The target is alkaline shock protein 23, from Bacillota; the sequence used may be only one domain of it.

Target sequence: MDGRTTISENVFIEVAREAMKKIEDVFREEKKGGLSGLTRIFAERFAPQIAVKKTEPGEGEGGPGTVSFEVKLTVVYGVKIPEVAGKVRERIITDVEALTGYKVEKVDIVIDRIVKPEEVQQEEKKEKPL

Starting binder, 75 residues: SLEDDPDYYPLLAVIPGGGLLPVSIRRKNKSPDEILALLEQLRENNREWERRNGPVPPEVRESVERAMRRVRAAQ

Predicted complex (target, then binder):
């Protein structure tokens, strides 16, 4: 506490989850008036599974700890996977390094599940009261 | 490692800006047709990139084709 912050794995997971929410929010704002009916990148019902491995520097080493991520995504059919995966990786690296001071060594992206757009649209109707 | 795990299809994708991104597709809970549709999307992404930028690196194209062969071999 008095000179070094110990950062739990849960903090890294939450920063990564917030990064993904930011990506979803940006997508929804940019696509509201678009020609596509697609309003979501991720299926909120299947929240992403995020695994973290951190490595602290040895006692004789200065410099930051490092962290690696494995992000299992559930995406909607029609999403451009390379574009989305790239944004996920870039945003996680940027936000984690800025907020924690750790260096991100690796972000592995795994497409774990795919859902149809109509399943996501039905979720949106249930979440929005009339 | 994931590269040797038969439950995964390791791929390389070209992303906006020209970087290469490793992406894996998990085989579990997907039909072969669903996986082939994803691989065709990646193949089309490569073609779209090439129309504007010249050929993708050979390893990018090869990763998609290898995965397609694996999917078809497993039915």
């Amino acid at each position: 506490m008095d000179g070094r912050t110990t950062i739990s794995e849960n903090v890294f997971i939450e920063v990564a989850r917030e990064a993904m929410k930011k990506i979803e929010d940006v997508f929804r704002e940019e696509k509201k008036g678009g020609l596509s009916g697609l309003t979501r990148i991720f299926a909120e019902r299947f929240a992403p599974q995020i695994a973290v491995k951190k490595t602290e520097p040895g006692e004789g080493e200065g410099g930051p700890g490092t962290v690696s991520f494995e992000v299992k995504l559930t995406v909607v059919y029609g999403v451009k996977i390379p574009e989305v995966a790239g944004k996920v990786r870039e945003r996680i690296i940027t936000d984690v390094e800025a907020l924690t001071g750790y260096k991100v060594e690796k972000v592995d992206i795994v497409i774990d599940r795919i859902v149809k757009p109509e399943e996501v649209q039905q979720e949106e109707k249930k979440e929005k009261p009339l | 490692s994931l590269e040797d795990d038969p439950d995964y299809y390791p791929l390389l994708a070209v992303i906006p800006g020209g970087g290469l991104l490793p992406v894996s597709i998990r085989r579990k809970n997907k039909s072969p047709d669903e996986i082939l549709a994803l691989l065709e999307q990646l193949r089309e992404n490569n073609r779209e990139w090439e129309r504007r930028n010249g050929p993708v690196p050979p390893e990018v194209r090869e990763s998609v084709e290898r995965a397609m062969r694996r999917v078809r071999a497993a039915q």

Every structure and every effect on binding described here is inferred by computation; none of it has been observed in an experiment.

Round 1 makes two substitutions in the binder: proline 22 to aspartate and leucine 42 to lysine. Pro22 lies in the second strand and only grazes the target's Ile109. Leu42 is on the first helix, resting against the target's Pro82. Together the changes are predicted to be strongly harmful, and the starting design remains the best design so far. The variant has no trustworthy modelled placement, so its new contacts can't be read. A likely factor is that both changes put charge where the binder had a nonpolar side chain, but the pair can't be separated here.

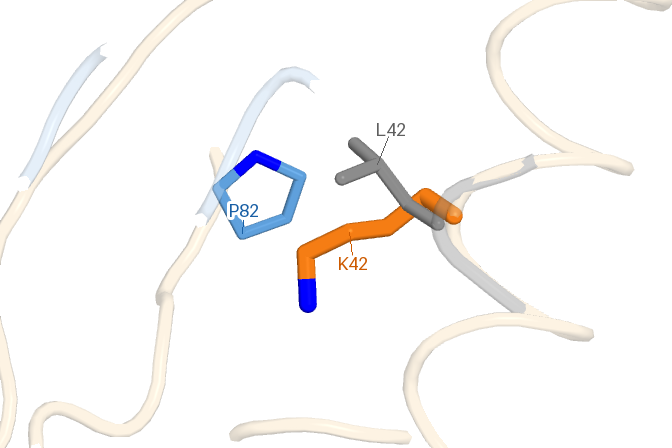
Leucine 42 to lysine, with the old side chain in gray, the new one in orange and the target's Pro82 in blue; the variant is laid onto the earlier design's pose. Dashes in these pictures mark polar contacts in a single prediction; the discussion ignores those that don't recur across predictions.

Round 2 changes serine 24 to isoleucine. Ser24 sits in the second strand, where its backbone hydrogen-bonds with the backbone of the target's Ile109 and Ile111. Predicted binding is essentially unchanged, so the substitution is not carried forward. The backbone hydrogen bonds persist, and Ile24 now rests against the target's Val110. Meanwhile the binder's Tyr8 loses its own contact with Val110. One nonpolar contact seems to replace another, which would fit the lack of any net effect.

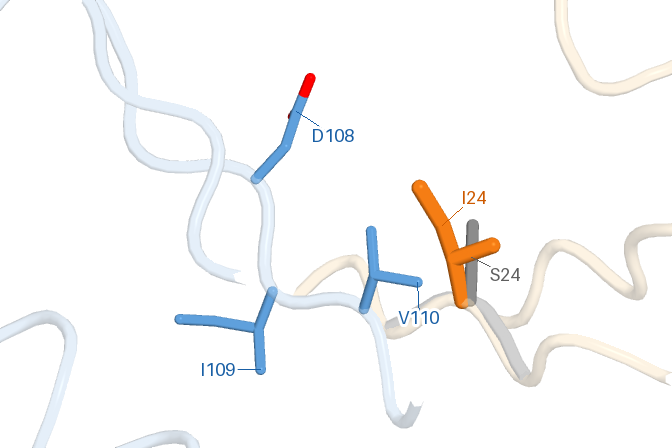
Serine 24 to isoleucine, shown with the target's Asp108, Ile109 and Val110.

Round 3 pairs tyrosine 8 to glutamine with serine 24 to methionine. Tyr8, in the first strand, lies against the target's Val110; Ser24 makes the same backbone hydrogen bonds as before. This time the pair is predicted to impair binding, and the best design so far stays as it was. Gln8 finds no lasting contact with the target. Met24 keeps the backbone hydrogen bonds and reaches Val110, as does the binder's Arg26, which gives up its packing against the target's Asp112. Polar glutamine is probably a poorer partner for Val110 than the large aromatic ring, though the two substitutions came together and the blame can't be assigned.

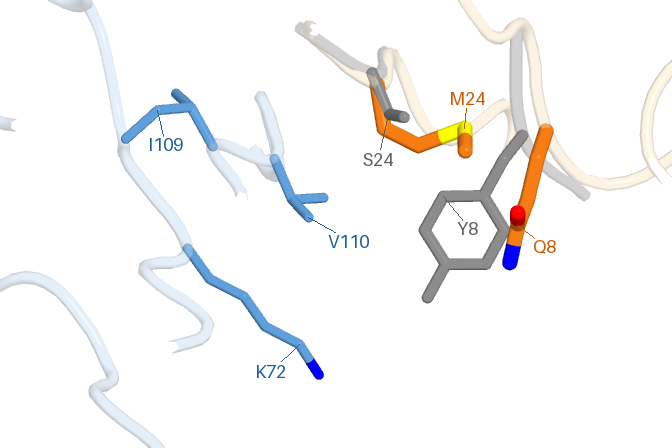
Tyrosine 8 to glutamine and serine 24 to methionine, shown with the target's Lys72, Ile109 and Val110.

Round 4 replaces glutamate 48 with tryptophan. Glu48 is on the first helix, at the margin of the interface, with only a slight contact to the target's Lys80. Computed binding goes down, and the glutamate is kept. Trp48 makes no steady contact with the target. The likely reason is charge: a glutamate near a lysine is favorable, and tryptophan, for all its size, carries no charge to offer.

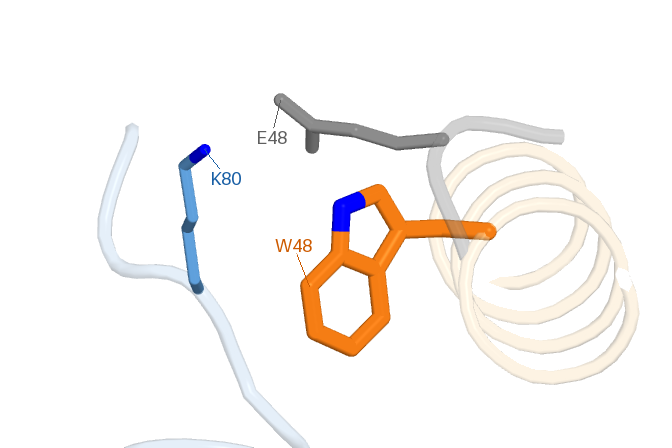
Glutamate 48 to tryptophan, shown with the target's Lys80.

Round 5 returns to helix position 42 with a single substitution, leucine 42 to alanine. As before, Leu42 rests against the target's Pro82. The change is predicted to be harmful, and by a large margin, so leucine stays. Once again the model gives no reliable placement from which to read contacts. Because nothing else changes, the effect belongs to this position. Alanine is nonpolar too, so the loss probably comes from size: it leaves much less surface to cover Pro82.

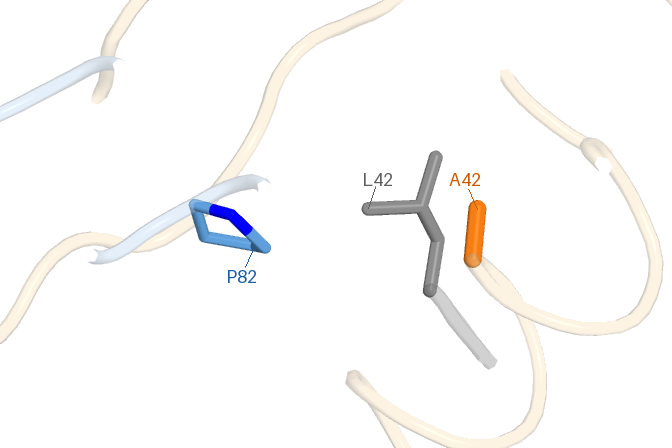
Leucine 42 to alanine, shown with the target's Pro82.

Round 6 combines arginine 26 to glycine, leucine 38 to methionine and leucine 42 to glutamate. Arg26, in the second strand, has several roles: its backbone hydrogen-bonds with that of the target's Ile111, and its side chain forms a salt bridge with Asp112 and packs against it, while also lying near the like-charged Lys72. Leu38, on the first helix, covers the target's Ile114, and Leu42 covers Pro82. Computed binding drops steeply, and none of the three is adopted. No dependable pose emerges. Glutamate at 42 puts charge in a nonpolar contact, which probably contributes, but the shares of the other two changes remain unknown.

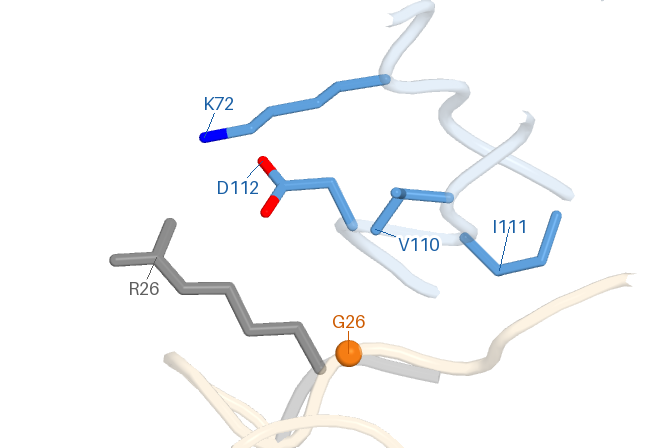
Arginine 26 to glycine, shown with the target's Lys72, Val110, Ile111 and Asp112.

Round 7 turns to a loop, with proline 16 to tyrosine. Pro16 sits against the target's Glu83, on a helix. The substitution is predicted to be harmful, and proline is retained. Tyr16 settles into no steady contact with the target, so the larger side chain brings no visible gain. The lost contact with Glu83 is the simplest explanation, offered as an inference.

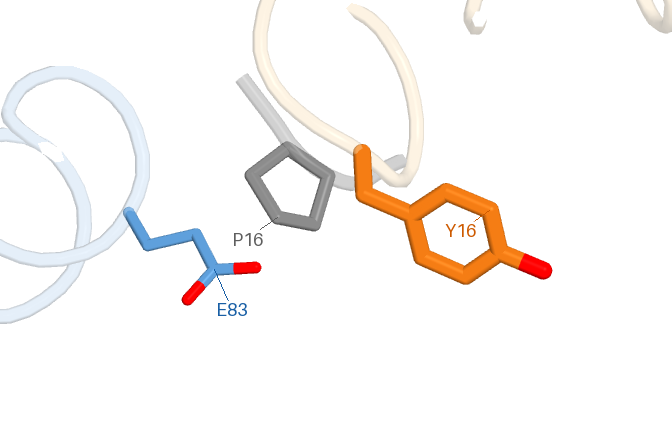
Proline 16 to tyrosine, shown with the target's Glu83.

Round 8 is a small change, valine 14 to isoleucine. Val14 lies in the first strand and has only a marginal contact with the target's Pro82. Predicted binding is improved, and this variant becomes the best design so far. Ile14 touches Pro82 just as lightly as valine did. The contacts therefore don't explain the gain; all that is certain is that isoleucine is slightly larger and equally nonpolar.

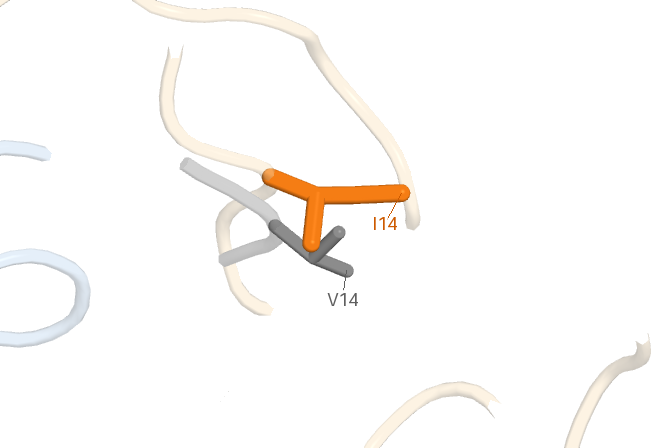
Valine 14 to isoleucine, with no target residue close enough to be drawn.

Round 9 builds on that design with alanine 13 to valine, isoleucine 15 to glutamine and leucine 38 to isoleucine. Ala13 and Ile15 are in the first strand: the first rests on the target's Pro82, the second on Pro82 and Gly86. Leu38, on the helix, contacts Ile81 and Ile114. The set is predicted to be helpful, and all three substitutions are carried forward. Val13 still covers Pro82, Gln15 has only light contact with Pro82 and Gly86, and Ile38 keeps Ile114 but leaves Ile81, which the binder's Gln41 now covers. Pro16 loses its contact with Glu83. Valine may help by offering Pro82 more nonpolar surface than alanine, but the credit belongs to the set.

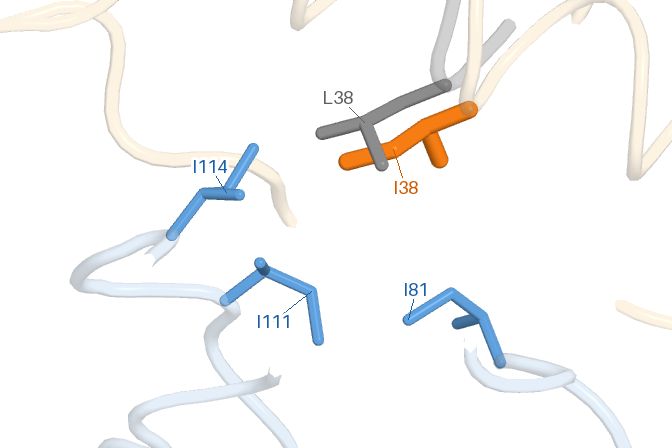
Leucine 38 to isoleucine, shown with the target's Ile81, Ile111 and Ile114.

Round 10 makes two alanines: serine 24 to alanine and glutamine 41 to alanine. Ser24 contributes its backbone hydrogen bonds to Ile109 and Ile111. Gln41, on the helix, uses its side chain to hydrogen-bond with the backbone of the target's Val79 and Ile81, and also packs against Lys80 and Ile81. Computed binding goes up, and the double variant is the new best design so far. Ala24 keeps the backbone hydrogen bonds, while Ala41 only brushes Ile81 and Ile114. The whole binder shifts. Leu2 now meets the target's Asp108, Tyr8 hydrogen-bonds to Glu70, and Lys30 forms a salt bridge with Asp112; in exchange, Leu21 leaves Arg89, and Val23 and Ile25 leave Ile111. The new polar contacts may outweigh those lost, but which substitution causes the shift is unclear.

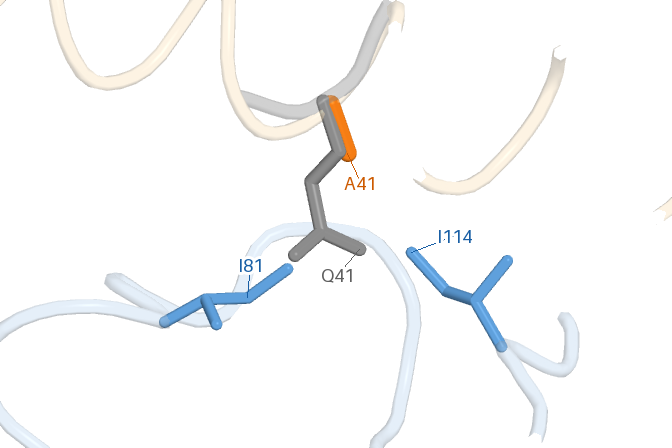
Glutamine 41 to alanine, shown with the target's Ile81 and Ile114; the old binder is laid onto the new pose.

Round 11 tries leucine 2 to arginine, tyrosine 8 to histidine and glutamine 15 to leucine. Leu2, in a loop, packs against Asp108. Tyr8 hydrogen-bonds to Glu70 and covers Val110. Gln15 now uses its side chain to hydrogen-bond with the backbone of Pro82. The trio is predicted to impair binding severely, and the best design so far is unchanged. Arg2 makes no steady contact, despite the acidic residue nearby; His8 has only a faint contact with Val110; Leu15 packs against Gly86. The pose moves again, restoring the contacts of Leu21 with Arg89 and of Val23 and Ile25 with Ile111, but losing the salt bridge from Lys30 to Asp112 and Ile38's contacts with Ile111 and Arg113. Losing several polar contacts at once is a plausible cause, though no single substitution can be singled out.

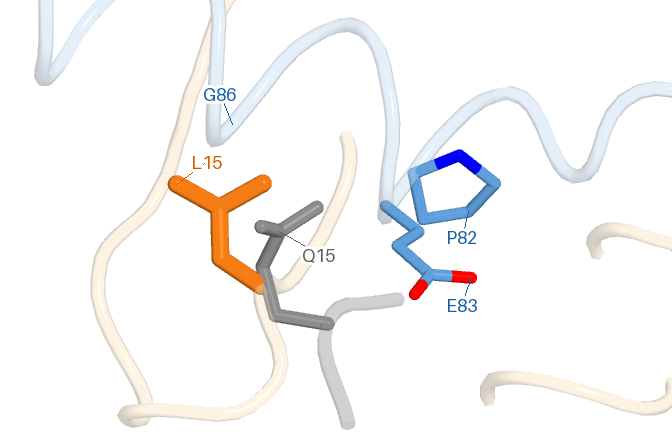
Glutamine 15 to leucine, shown with the target's Pro82, Glu83 and Gly86.

Round 12 keeps to nonpolar side chains: isoleucine 14 to phenylalanine, alanine 24 to isoleucine and leucine 42 to isoleucine. Ile14 has its slight contact with Pro82, Ala24 its backbone hydrogen bonds, and Leu42 now packs against Ile81. Predicted binding is greatly reduced, and the set is dropped. Phe14 touches Pro82 no more than isoleucine did, and Ile42 still covers Ile81. Ile24 retains the hydrogen bonds and reaches Val110, as does Arg26, but Tyr8 loses both Val110 and its hydrogen bond to Glu70, and Leu2 loses Asp108. The bulkier residue at 24 may compete with Tyr8 for Val110, as in round 2, but that wouldn't account for the full loss.

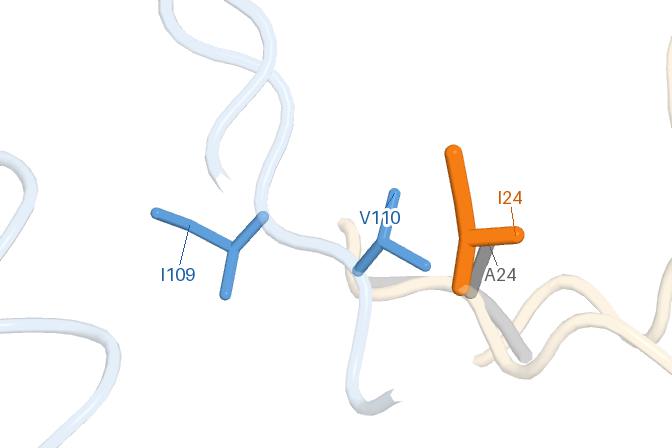
Alanine 24 to isoleucine, shown with the target's Ile109 and Val110.

Round 13 changes arginine 52 to tyrosine. Arg52 is on the first helix, close to the target's Lys80, which has the same charge. The substitution is predicted to be markedly harmful, so arginine remains. Tyr52 has no steady contact of its own. Elsewhere, Leu2 loses Asp108, Tyr8 loses its hydrogen bond to Glu70 and Lys30 its salt bridge with Asp112, while Leu21 regains Arg89 and Arg26 regains its contacts with Ile111 and Asp112. Removing a like-charge pair would be expected to help, so local charge doesn't explain the result; the lost polar contacts might, but why a change at 52 should disturb them isn't evident.

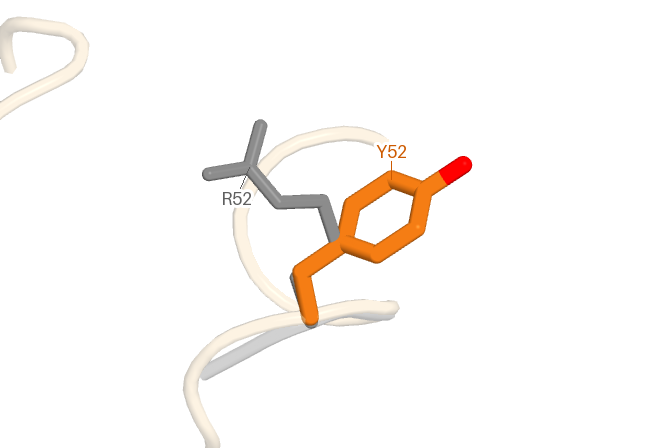
Arginine 52 to tyrosine, with the old binder laid onto the new pose and no target residue close enough to be drawn.

Round 14 pairs glutamine 15 to methionine with proline 16 to glutamate. Gln15 hydrogen-bonds through its side chain to the backbone of Pro82, and Pro16 is again in contact with Glu83. Computed binding falls a long way, and both original residues stay. Met15 only skims Pro82 and Gly86, and Glu16 holds no steady contact. Placing a glutamate near the target's own Glu83 probably brings repulsion, although the loss of glutamine's hydrogen bond may matter as much.

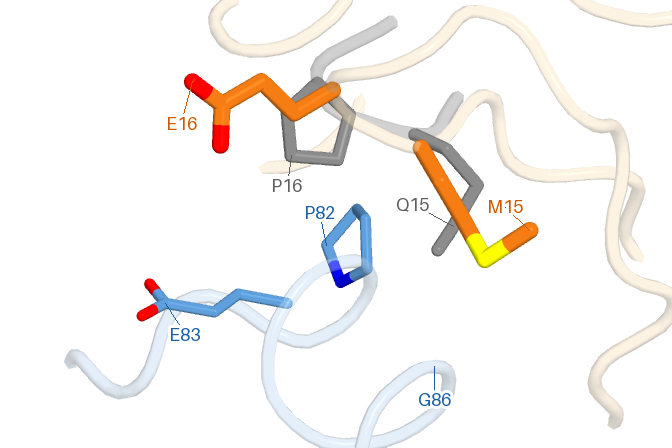
Glutamine 15 to methionine and proline 16 to glutamate, shown with the target's Pro82, Glu83 and Gly86.

Round 15 combines isoleucine 14 to phenylalanine, leucine 21 to histidine and alanine 24 to valine. Ile14 and Ala24 play the parts already described; Leu21, in the second strand, packs against the target's Ala85. The combination is predicted to be very harmful, and the best design so far holds. No pose can be relied on, so the new contacts are unknown. Histidine is more polar than leucine and so probably a poorer match for Ala85, but the three effects can't be disentangled.

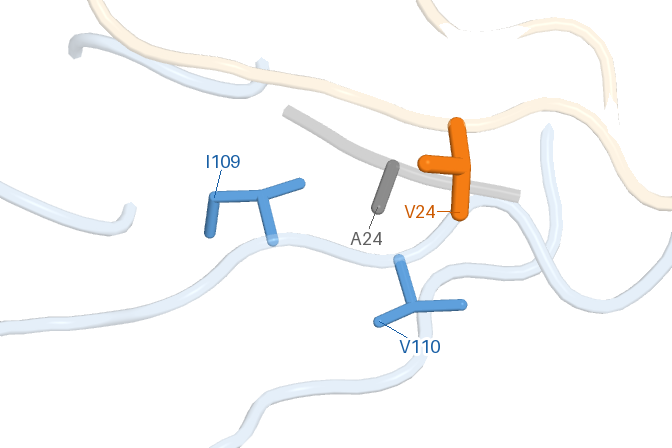
Alanine 24 to valine, shown with the target's Ile109 and Val110.

Round 16 puts two aromatic residues into the second strand: leucine 21 to tyrosine and valine 23 to tryptophan. Leu21 covers Ala85, and Val23 covers Ile109. Predicted binding is much reduced, and neither change is kept. The model again yields no credible placement. Both newcomers are much larger than the residues they replace, so crowding is a reasonable guess, but not one the contacts can confirm.

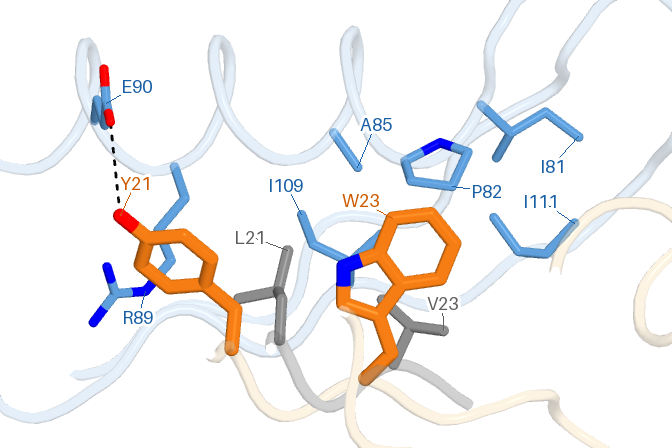
Leucine 21 to tyrosine and valine 23 to tryptophan, shown with the target's Ile81, Pro82, Ala85, Arg89, Glu90, Ile109 and Ile111.

The overall best is therefore the design from round 10. It differs from the start by six substitutions: alanine 13 to valine, valine 14 to isoleucine, isoleucine 15 to glutamine, serine 24 to alanine, leucine 38 to isoleucine and glutamine 41 to alanine. Its predicted binding is far better than that of the starting design, and its modelled interface is a confident one.

Final binder: SLEDDPDYYPLLVIQPGGGLLPVAIRRKNKSPDEILAILEALRENNREWERRNGPVPPEVRESVERAMRRVRAAQ

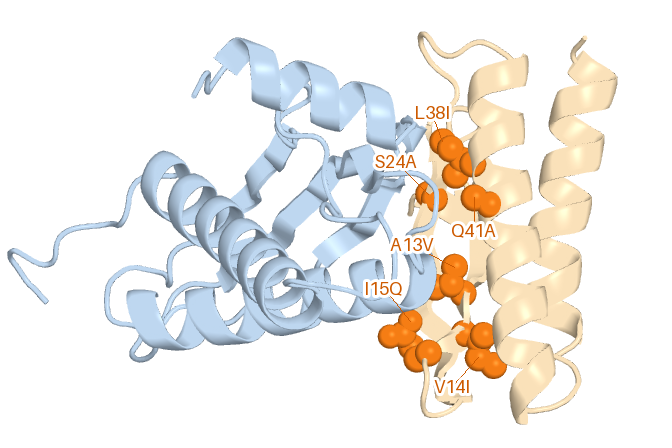
The whole final complex, with the target in pale blue, the binder in pale orange and the side chains that differ from the start as orange spheres.

What does this target want from a binder? The predictions favor nonpolar side chains of moderate size over its nonpolar patches. Position 42 gives the firmest lesson: leucine covers Pro82 or Ile81, and alanine alone is heavily penalized. Lysine, glutamate and isoleucine also fare badly there, but only in combinations. Nearby, isoleucine at 38 covers Ile111, Arg113 and Ile114, and valine at 13 covers Pro82; both arrived in a helpful set. Isoleucine at 14 helps on its own, for reasons the contacts don't show, while phenylalanine there appears only in harmful combinations. Leucine at 21 and valine at 23 are best left alone, since the polar or bulky replacements tried fail, though never singly.

Along the second strand, the backbone hydrogen bonds to Ile109 and Ile111 survive in every variant at 24 whose pose can be read. The side chain there can therefore be small, and alanine is the choice in the best design; larger ones bring no gain, though only isoleucine was tried alone.

Polar side chains earn their place where they have a definite partner: tyrosine 8 with Glu70, lysine 30 with Asp112, and glutamine 15 and asparagine 45 with the backbone of the helix start and the loop before it. Proline suits position 16, beside Glu83, where tyrosine alone is harmful and glutamate would add like charge. At the edge, the predictions favor keeping glutamate 48 near Lys80 and also arginine 52, even though its charge matches that lysine's. What to avoid, then, is charge against Pro82, a shortened side chain at 42, and bulk added in the hope of contacts that the models don't show.